# Shaping a nanobody against a DUF2294 family protein

The target is a DUF2294 family protein from Thermoleophilia, possibly one domain of it. The site is a mostly helical surface where alanines and leucines lie among charged residues.

Target sequence: MQGADVPLEGPDLTEAISAAMIALYARVYDHDRTSAITYINEDVVVCILKDILTSEETRLVAEGLHGAVIDKRVAFQTETEDEFTAAIERLTQRRVVAFMSANQTSPGIASELFFLEPRDPAEPAVSALVDV

Starting nanobody: QVQLVESGGGLAKPGGSLRLSCVATGTIFMILVMGWYRQAPGKDRELVAEITSSGSTKYADSVKGRFTISRDDAKNAVYLQMSDLKSEDTAVYYCNIIGITVSGSSYQSFKYWGQGTRVTVSS

The two are predicted to dock like this:
């Protein structure tokens, strides 16, 4: 019984983001082997997707047509940007200010990179004055 | 485990209206994309309308201006308001919902289809 209104943190958040990215990839690609891992560092979210190529795309790469495969993946990512960013915003409760994608065919790996609106800075550690 | 139940299909006359509903139940954490597809006899299933979690919509050209998709995340529901119905709208309509389930601390993607609801438009 959990919904989008419950804030997630740490491993629950990164796991939920990975599941969302896999779901959005599966919307378009009939390929059930894709896995994902997500890293969050301050204002940056990186989702790495592995084993992204379908059997048909794998054959095209073997025939030297990797450029066509990359072009279709870039088009997918461009057309899906709103869905990607909306999912990140709902899960992080933060606004996405930039989105970038990269694709590799050998091996079949993609990255989905999200830059979040900065939060207020944390207060400095009080022990910094001890060294004076 | 997710289940989808469509309702609201039936017989309509040309120019009439119907409202389709689809409610998702189960271990749903978050619904990302909701949509309606249709399949007429002897044809492939085609997209009718979809709506993302941000509220962005996409419609097939054949239904633009006549059909409206909406979602209610509190109820895990998607609706299709069909107006100015035409005989070519006759089909079985399926909802499709894409999202995330949760079980304990495990989050997993899902993509599920409803059983379909028949819409028949005839004079």
């Amino acid at each position: 019984m959990q919904g989008a209104d419950v804030p997630l943190e740490g491993p629950d958040l990164t796991e939920a983001i990975s599941a969302a990215m896999i779901a959005l990839y599966a919307r378009v690609y009939d390929h059930d082997r894709t896995s994902a891992i997500t890293y969050i560092n301050e204002d940056v979210v990186v989702c790495i997707l592995k084993d992204i190529l379908t059997s048909e795309e794998t054959r095209l790469v073997a025939e030297g047509l990797h450029g066509a495969v990359i072009d279709k993946r870039v088009a997918f990512q461009t057309e899906t940007e709103d869905e990607f960013t909306a999912a990140i915003e709902r899960l992080t409760q933060r606004r996405v200010v930039a989105f970038m994608s990269a694709n590799q065919t050998s091996p079949g790996i993609a990255s989905e990179l999200f830059f979040l609106e900065p939060r207020d800075p944390a207060e400095p550690a009080v022990s910094a004055l001890v060294d004076v | 485990q997710v289940q989808l139940v469509e309702s609201g299909g039936g017989l309509a006359k040309p120019g009439g209206s119907l409202r389709l509903s689809c409610v998702a139940t189960g271990t749903i954490f978050m619904i990302l994309v909701m949509g309606w597809y249709r399949q007429a006899p002897g044809k492939d299933r085609e997209l009718v309308a979809e709506i993302t979690s941000s509220g962005s919509t996409k419609y097939a050209d054949s239904v633009k201006g006549r059909f409206t998709i909406s979602r209610d995340d509190a109820k895990n529901a998607v609706y299709l308001q069909m107006s100015d119905l035409k005989s070519e709208d006759t089909a079985v309509y399926y909802c499709n919902i894409i999202g995330i389930t949760v079980s304990g601390s495990s989050y997993q993607s899902f993509k599920y289809w409803g059983q379909g609801t028949r819409v028949t438009v005839s004079s």

Numbering is sequential along each chain, without an antibody scheme. All structures and binding changes here are computed predictions, not observations. Every change is made in the binder, on the current lead, meaning the best design so far.

## Round 1

Does the variant with p.Phe29Ile, p.Tyr107Phe, p.Gln108Thr and p.Phe110Tyr bind more tightly than the starting design?

Result: No, less tightly, the model predicts. In CDR1, Phe29 rests against target Gly3, Leu8 and Leu91, whereas isoleucine only grazes the leucines. In CDR3, Phe107 keeps tyrosine's packing but loses a backbone hydrogen bond with target Glu15. Positions 108 and 110 make little contact either way. Thinner packing at 29 may contribute.

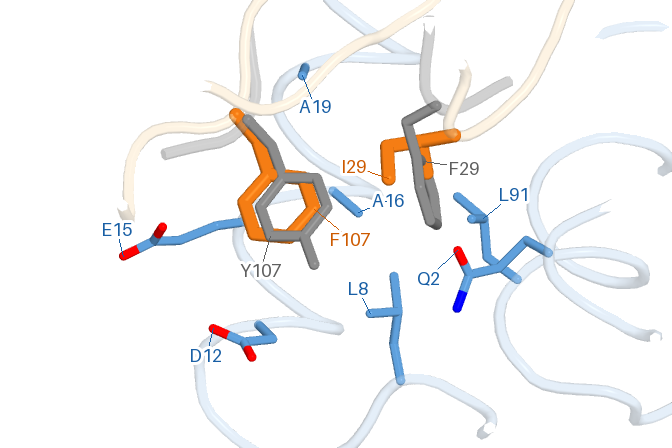
Binder p.Tyr107Phe and p.Phe29Ile, old side chains gray and new orange, with target residues including Leu8, Glu15 and Leu91 in blue. Each close-up shows one of several predicted models, with close polar atoms joined by dashes; a bond that most other predictions lack is treated as absent in the text.

## Round 2

Is p.Ser109Pro expected to bind the target more tightly than the current lead?

Result: Yes, more tightly, and it becomes the lead. This CDR3 position keeps its contacts with target Ile22 and Ala23 and adds Ala19. Proline's nonpolar ring plausibly suits that patch and may also stiffen the loop.

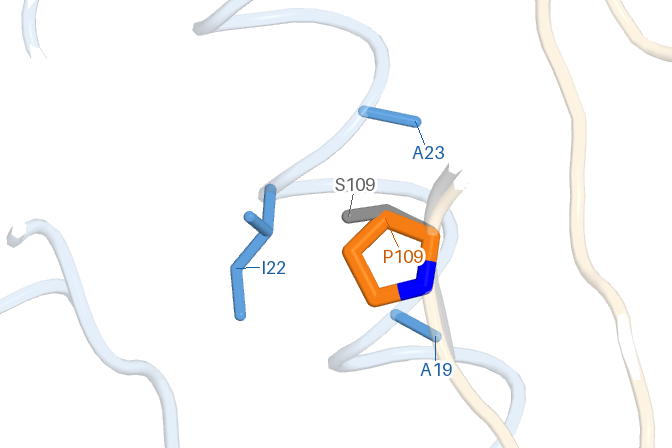
Binder p.Ser109Pro with target Ala19, Ile22 and Ala23.

## Round 3

p.Ser106Ile would impair recognition of the target. True?

Result: True, predicted recognition suffers greatly. Ser106 in CDR3 only brushes target Glu15, and the variant cannot be placed reliably, so contacts do not explain the loss.

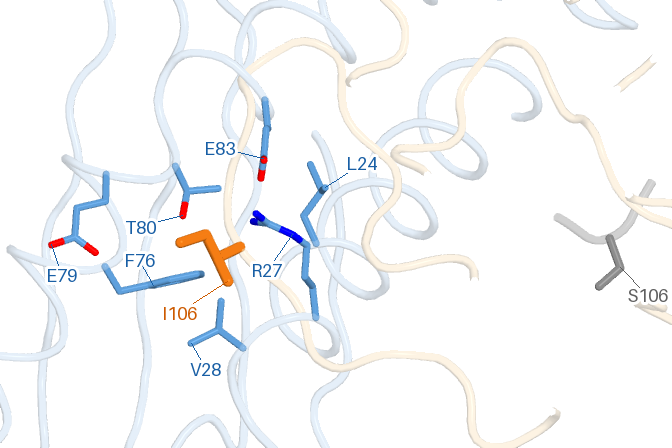
Binder p.Ser106Ile, overlaid on the earlier design's pose, with target Leu24, Arg27 and Glu83.

## Round 4

Do p.Phe29Leu, p.Val33Thr and p.Tyr107Glu reduce affinity?

Result: Yes, predicted affinity falls sharply. Glu107 puts a negative charge beside target Asp12 and Glu15, which likely repel it, and loses tyrosine's contact with target Leu8. Leu29 makes only glancing contacts, and the binder shifts position. Thr33 in CDR1 gains a hydrogen bond to target Glu83, but the combination still fares badly.

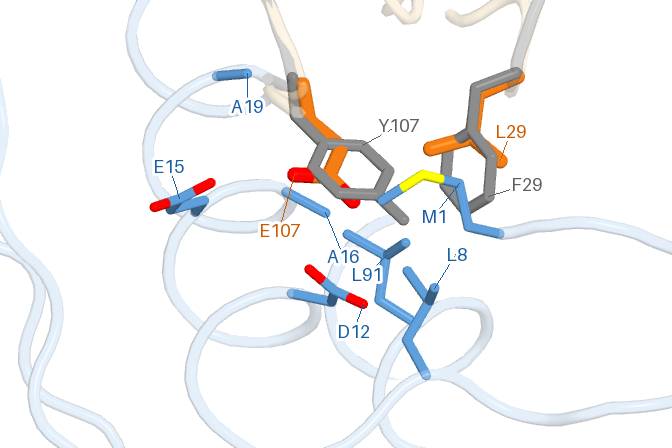
Binder p.Tyr107Glu and p.Phe29Leu with target Leu8, Asp12, Glu15 and Leu91.

## Round 5

How do p.Phe29Thr, p.Glu50His and p.Ser105His change affinity?

Result: They are predicted to lower it. Thr29 gives up the ring's packing, making only a backbone hydrogen bond with target Met1. In CDR2, His50 trades a salt bridge with target Arg27 for a hydrogen bond to Glu83. Either loss could matter, while position 105 stays peripheral.

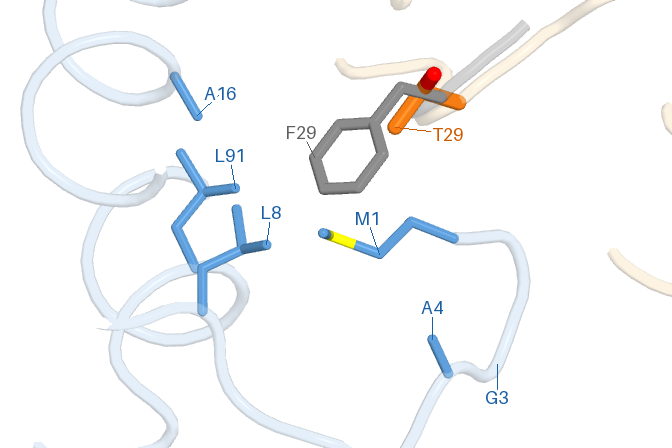
Binder p.Phe29Thr with target Met1, Gly3, Leu8 and Leu91.

## Round 6

Is the variant with p.Glu50Trp, p.Ile98Tyr, p.Ser105Tyr and p.Tyr107Arg a gain, a loss or neutral?

Result: A large predicted loss. Arg107 forms salt bridges with target Asp12 and Glu15, but Trp50 forfeits the bridge to Arg27. Tyr98 in CDR3 exchanges target Ala23 for Ala26, and Tyr105 finds no lasting partner. New charge pairs apparently cannot carry this bulky combination.

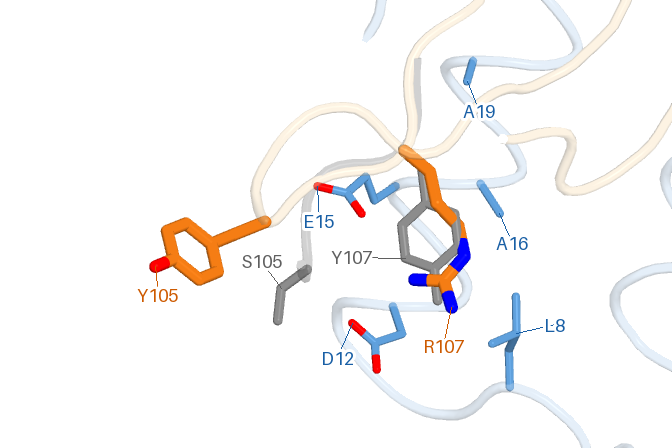
Binder p.Tyr107Arg and p.Ser105Tyr with target Leu8, Asp12 and Glu15.

## Round 7

Does the p.Val33Leu variant bind more tightly than the current lead?

Result: No, about as tightly in the model, so valine stays. Both side chains lie against target Arg27, and the extra carbon seems to add little.

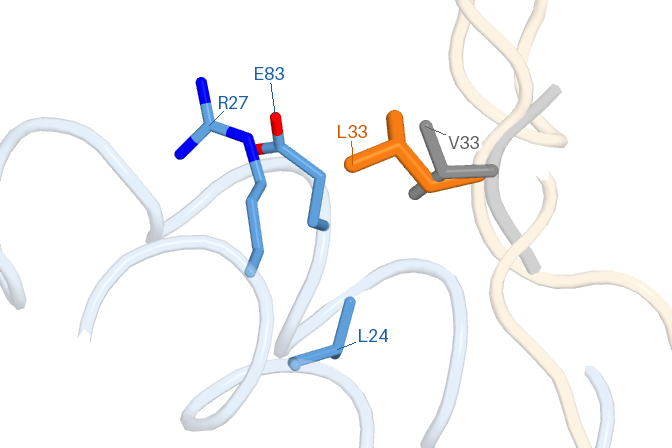
Binder p.Val33Leu with target Leu24, Arg27 and Glu83.

## Round 8

Does p.Phe29Asp strengthen binding to the target?

Result: No; predicted binding is weaker. Aspartate loses the packing on target Gly3, Leu8 and Leu91 and a backbone hydrogen bond with Ala4. This single change suggests that the nonpolar patch prefers a ring to a small, charged group.

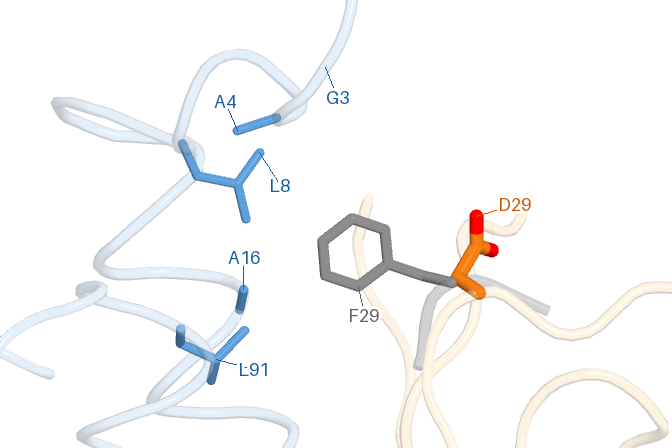
Binder p.Phe29Asp with target Gly3, Ala4, Leu8 and Leu91.

## Round 9

Together, p.Leu32Ser, p.Ser106Pro and p.Tyr107Phe would impair recognition. True?

Result: True, and severely, by prediction. No dependable binding arrangement emerges. Serine may leave target Ala20 and Leu24 without the cover that Leu32 in CDR1 provides, and proline may distort CDR3, but neither idea is tested separately.

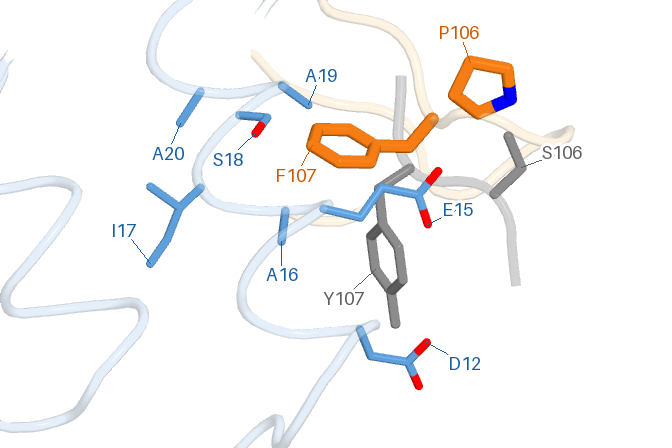
Binder p.Tyr107Phe and p.Ser106Pro, overlaid on the earlier design's pose, with target Asp12, Glu15 and Ala16.

## Round 10

Does p.Tyr107Asn reduce affinity for the target?

Result: Yes, computed affinity drops steeply. Tyrosine spreads across target Leu8, Asp12, Glu15 and Ala16, while asparagine only skims Glu15, Ala16 and Ala19. The backbone hydrogen bond from binder Ile31 to target Arg90 also disappears. Broad coverage by the ring appears important.

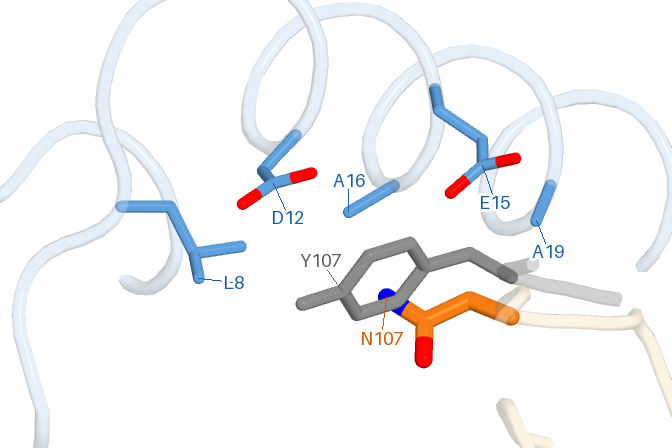
Binder p.Tyr107Asn with target Leu8, Asp12, Glu15 and Ala16.

## Round 11

How does p.Ser53Thr change affinity?

Result: Predicted affinity is about the same, and serine stays. In CDR2, threonine turns a light touch on target Arg90 into packing, but binder Ile31 loses its hydrogen bond to that arginine. The two effects may cancel.

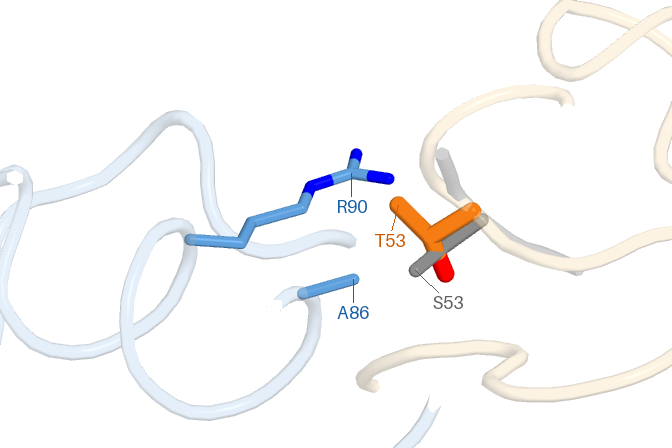
Binder p.Ser53Thr with target Ala86 and Arg90.

## Round 12

Do p.Leu32Phe, p.Val102Arg and p.Tyr107Phe amount to a gain, a loss or neither?

Result: A predicted gain, and all three enter the lead. Val102 in CDR3 has no steady partner, but arginine forms a salt bridge with target Asp12. Phe32 keeps target Ala20 and exchanges Leu24 for Ala87. Phe107 preserves tyrosine's packing, suggesting the hydroxyl is dispensable. The bridge is a plausible contributor, though the credit cannot be divided.

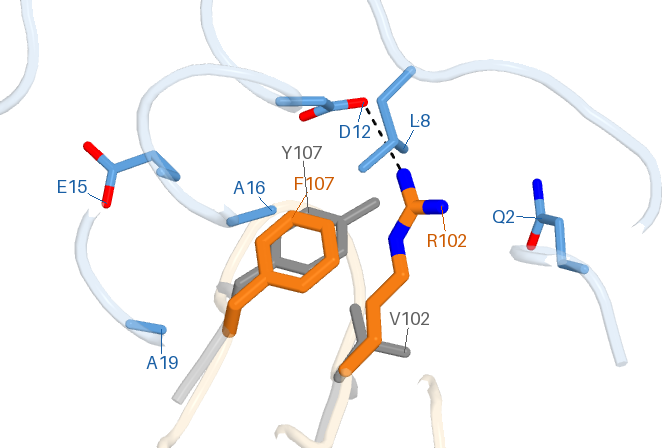
Binder p.Tyr107Phe and p.Val102Arg with target Leu8, Asp12, Glu15 and Ala16.

## Round 13

Does the variant with p.Gly99Asp, p.Arg102Lys and p.Phe110Leu bind more tightly than the current lead?

Result: No, far less tightly in the model, which finds no reliable placement. Gly99 and Phe110 sit lightly against target Ala23, where aspartate might fit poorly, and lysine might miss Asp12. The cause remains uncertain.

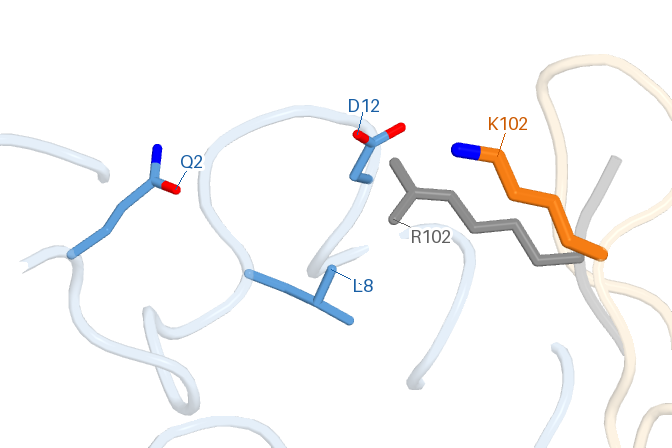
Binder p.Arg102Lys with target Gln2, Leu8 and Asp12.

## Round 14

Do p.Val33Phe, p.Phe107Leu, p.Pro109Arg and p.Lys111Arg tighten binding?

Result: No; predicted binding is much weaker. Leu107 retains only target Ala16, Arg109 loses Ala19, and binder Arg102 parts from Asp12. Phe33 adds target Leu24 and Arg27, and Arg111 in CDR3 keeps lysine's hydrogen bond to the target's Ala26 backbone. The weakened CDR3 grip probably outweighs the added packing.

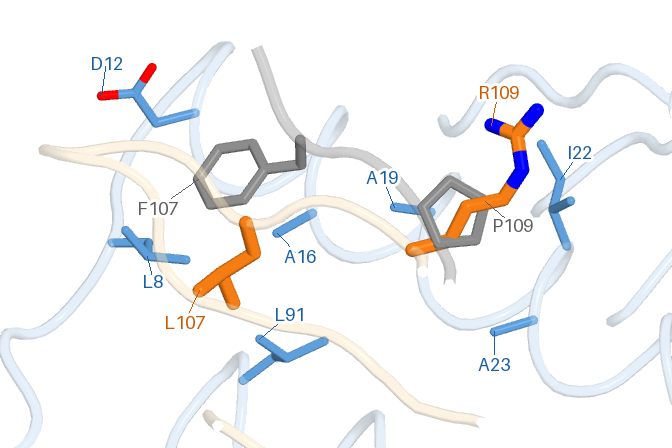
Binder p.Pro109Arg and p.Phe107Leu with target Leu8, Ala16, Ala19 and Ile22.

## Round 15

Together, p.Thr52Leu, p.Ile98Val, p.Thr101Ser and p.Lys111Gly would impair recognition. True?

Result: Not true; predicted recognition improves, and all four join the lead. In CDR2, Leu52 extends threonine's packing on target Glu83 to Asp82 and Ala86. Val98 keeps target Ala23 and Arg27, position 101 remains unengaged, and Gly111 gives up the bond to Ala26. Binder framework Tyr37 gains a hydrogen bond to Arg27. That bond and the wider packing may both help.

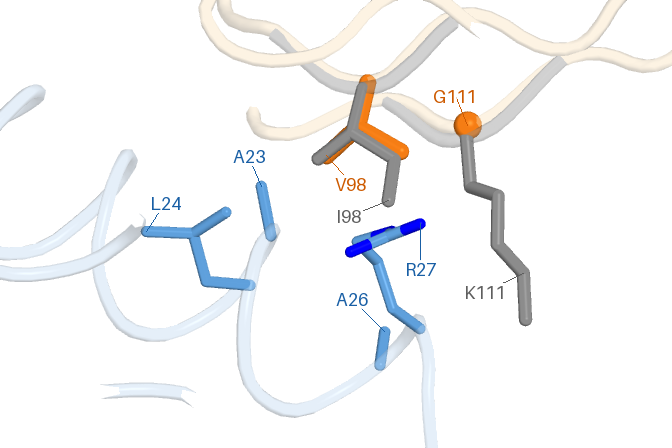
Binder p.Ile98Val and p.Lys111Gly with target Ala23, Ala26 and Arg27.

## Round 16

Do p.Phe29Gln, p.Ser105Ala, p.Phe107Trp and p.Phe110Leu reduce affinity?

Result: Yes, modelled affinity decreases. Gln29 lets go of target Leu8, and Ala105 loses serine's hydrogen bond to Asp12. Trp107 keeps most of the ring's packing and hydrogen-bonds to Asp12 itself, while position 110 still just brushes target Ala23. The losses at 29 and 105 seem the likelier causes.

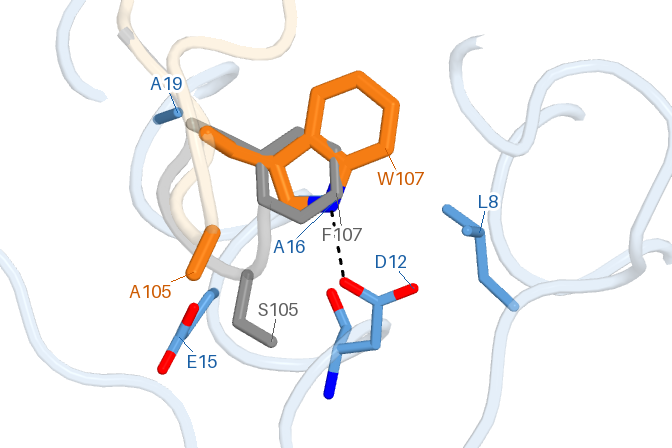
Binder p.Phe107Trp and p.Ser105Ala with target Leu8, Asp12, Glu15 and Ala16.

## Round 17

How do p.Phe29Trp, p.Ser54Leu, p.Arg102Lys and p.Phe107Ser change affinity?

Result: They lower it greatly, the model predicts. Trp29 adds target Ala16 and Leu91, and Leu54 in CDR2 packs against Asp82 and Ala86. However, Lys102 lacks the bridge to Asp12 and Ser107 covers only Ala16, losses that likely dominate.

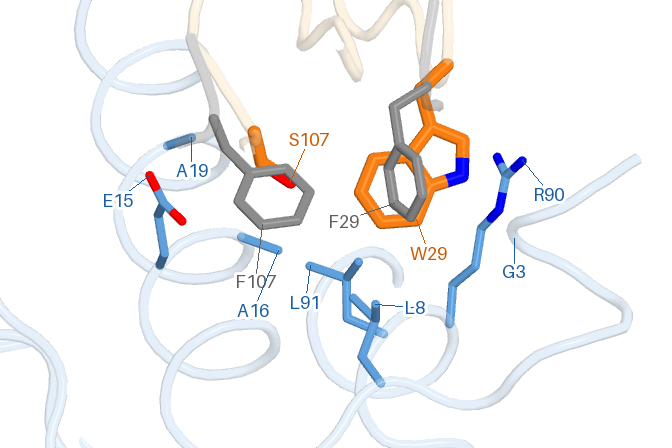
Binder p.Phe29Trp and p.Phe107Ser with target Leu8, Ala16 and Leu91.

## What this target wants

The best design comes from round 15 and retains the changes of rounds 2 and 12. It is predicted to bind far better than the start, with a confidently modelled interface.

Final nanobody: QVQLVESGGGLAKPGGSLRLSCVATGTIFMIFVMGWYRQAPGKDRELVAEILSSGSTKYADSVKGRFTISRDDAKNAVYLQMSDLKSEDTAVYYCNIVGISRSGSSFQPFGYWGQGTRVTVSS

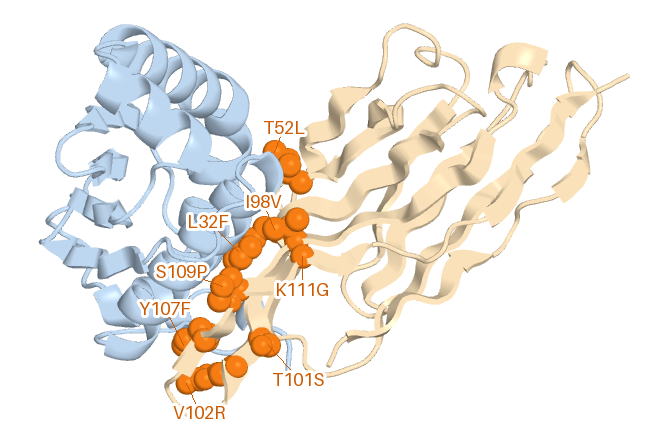
The final complex, target pale blue and binder pale orange, with side chains that differ from the start as orange spheres.

The predictions favor an aromatic ring at binder position 107, covering target Leu8, Asp12, Glu15 and Ala16, phenylalanine at 29 against Leu8, and proline at 109 over Ala19, Ile22 and Ala23. Single changes support these choices. With less direct evidence, they favor nonpolar binder side chains over the target's helices: Phe32 on Ala20, Ala87 and Leu91, Leu52 on Asp82, Glu83 and Ala86, Val98 on Ala23 and Arg27, and Ile100 on Ala16, Ala19 and Ala20.

Polar partners complete the modelled interface: binder Arg102 and Ser105 meet target Asp12, while binder Glu50 and Tyr37 meet target Arg27.

The predictions argue against small polar groups at 107, aspartate at 29 and isoleucine at 106. Acid at 107 and replacements for Glu50 or Arg102 also look risky, though they appear only in combinations. Slightly larger side chains at 33 or 53 bring no predicted benefit.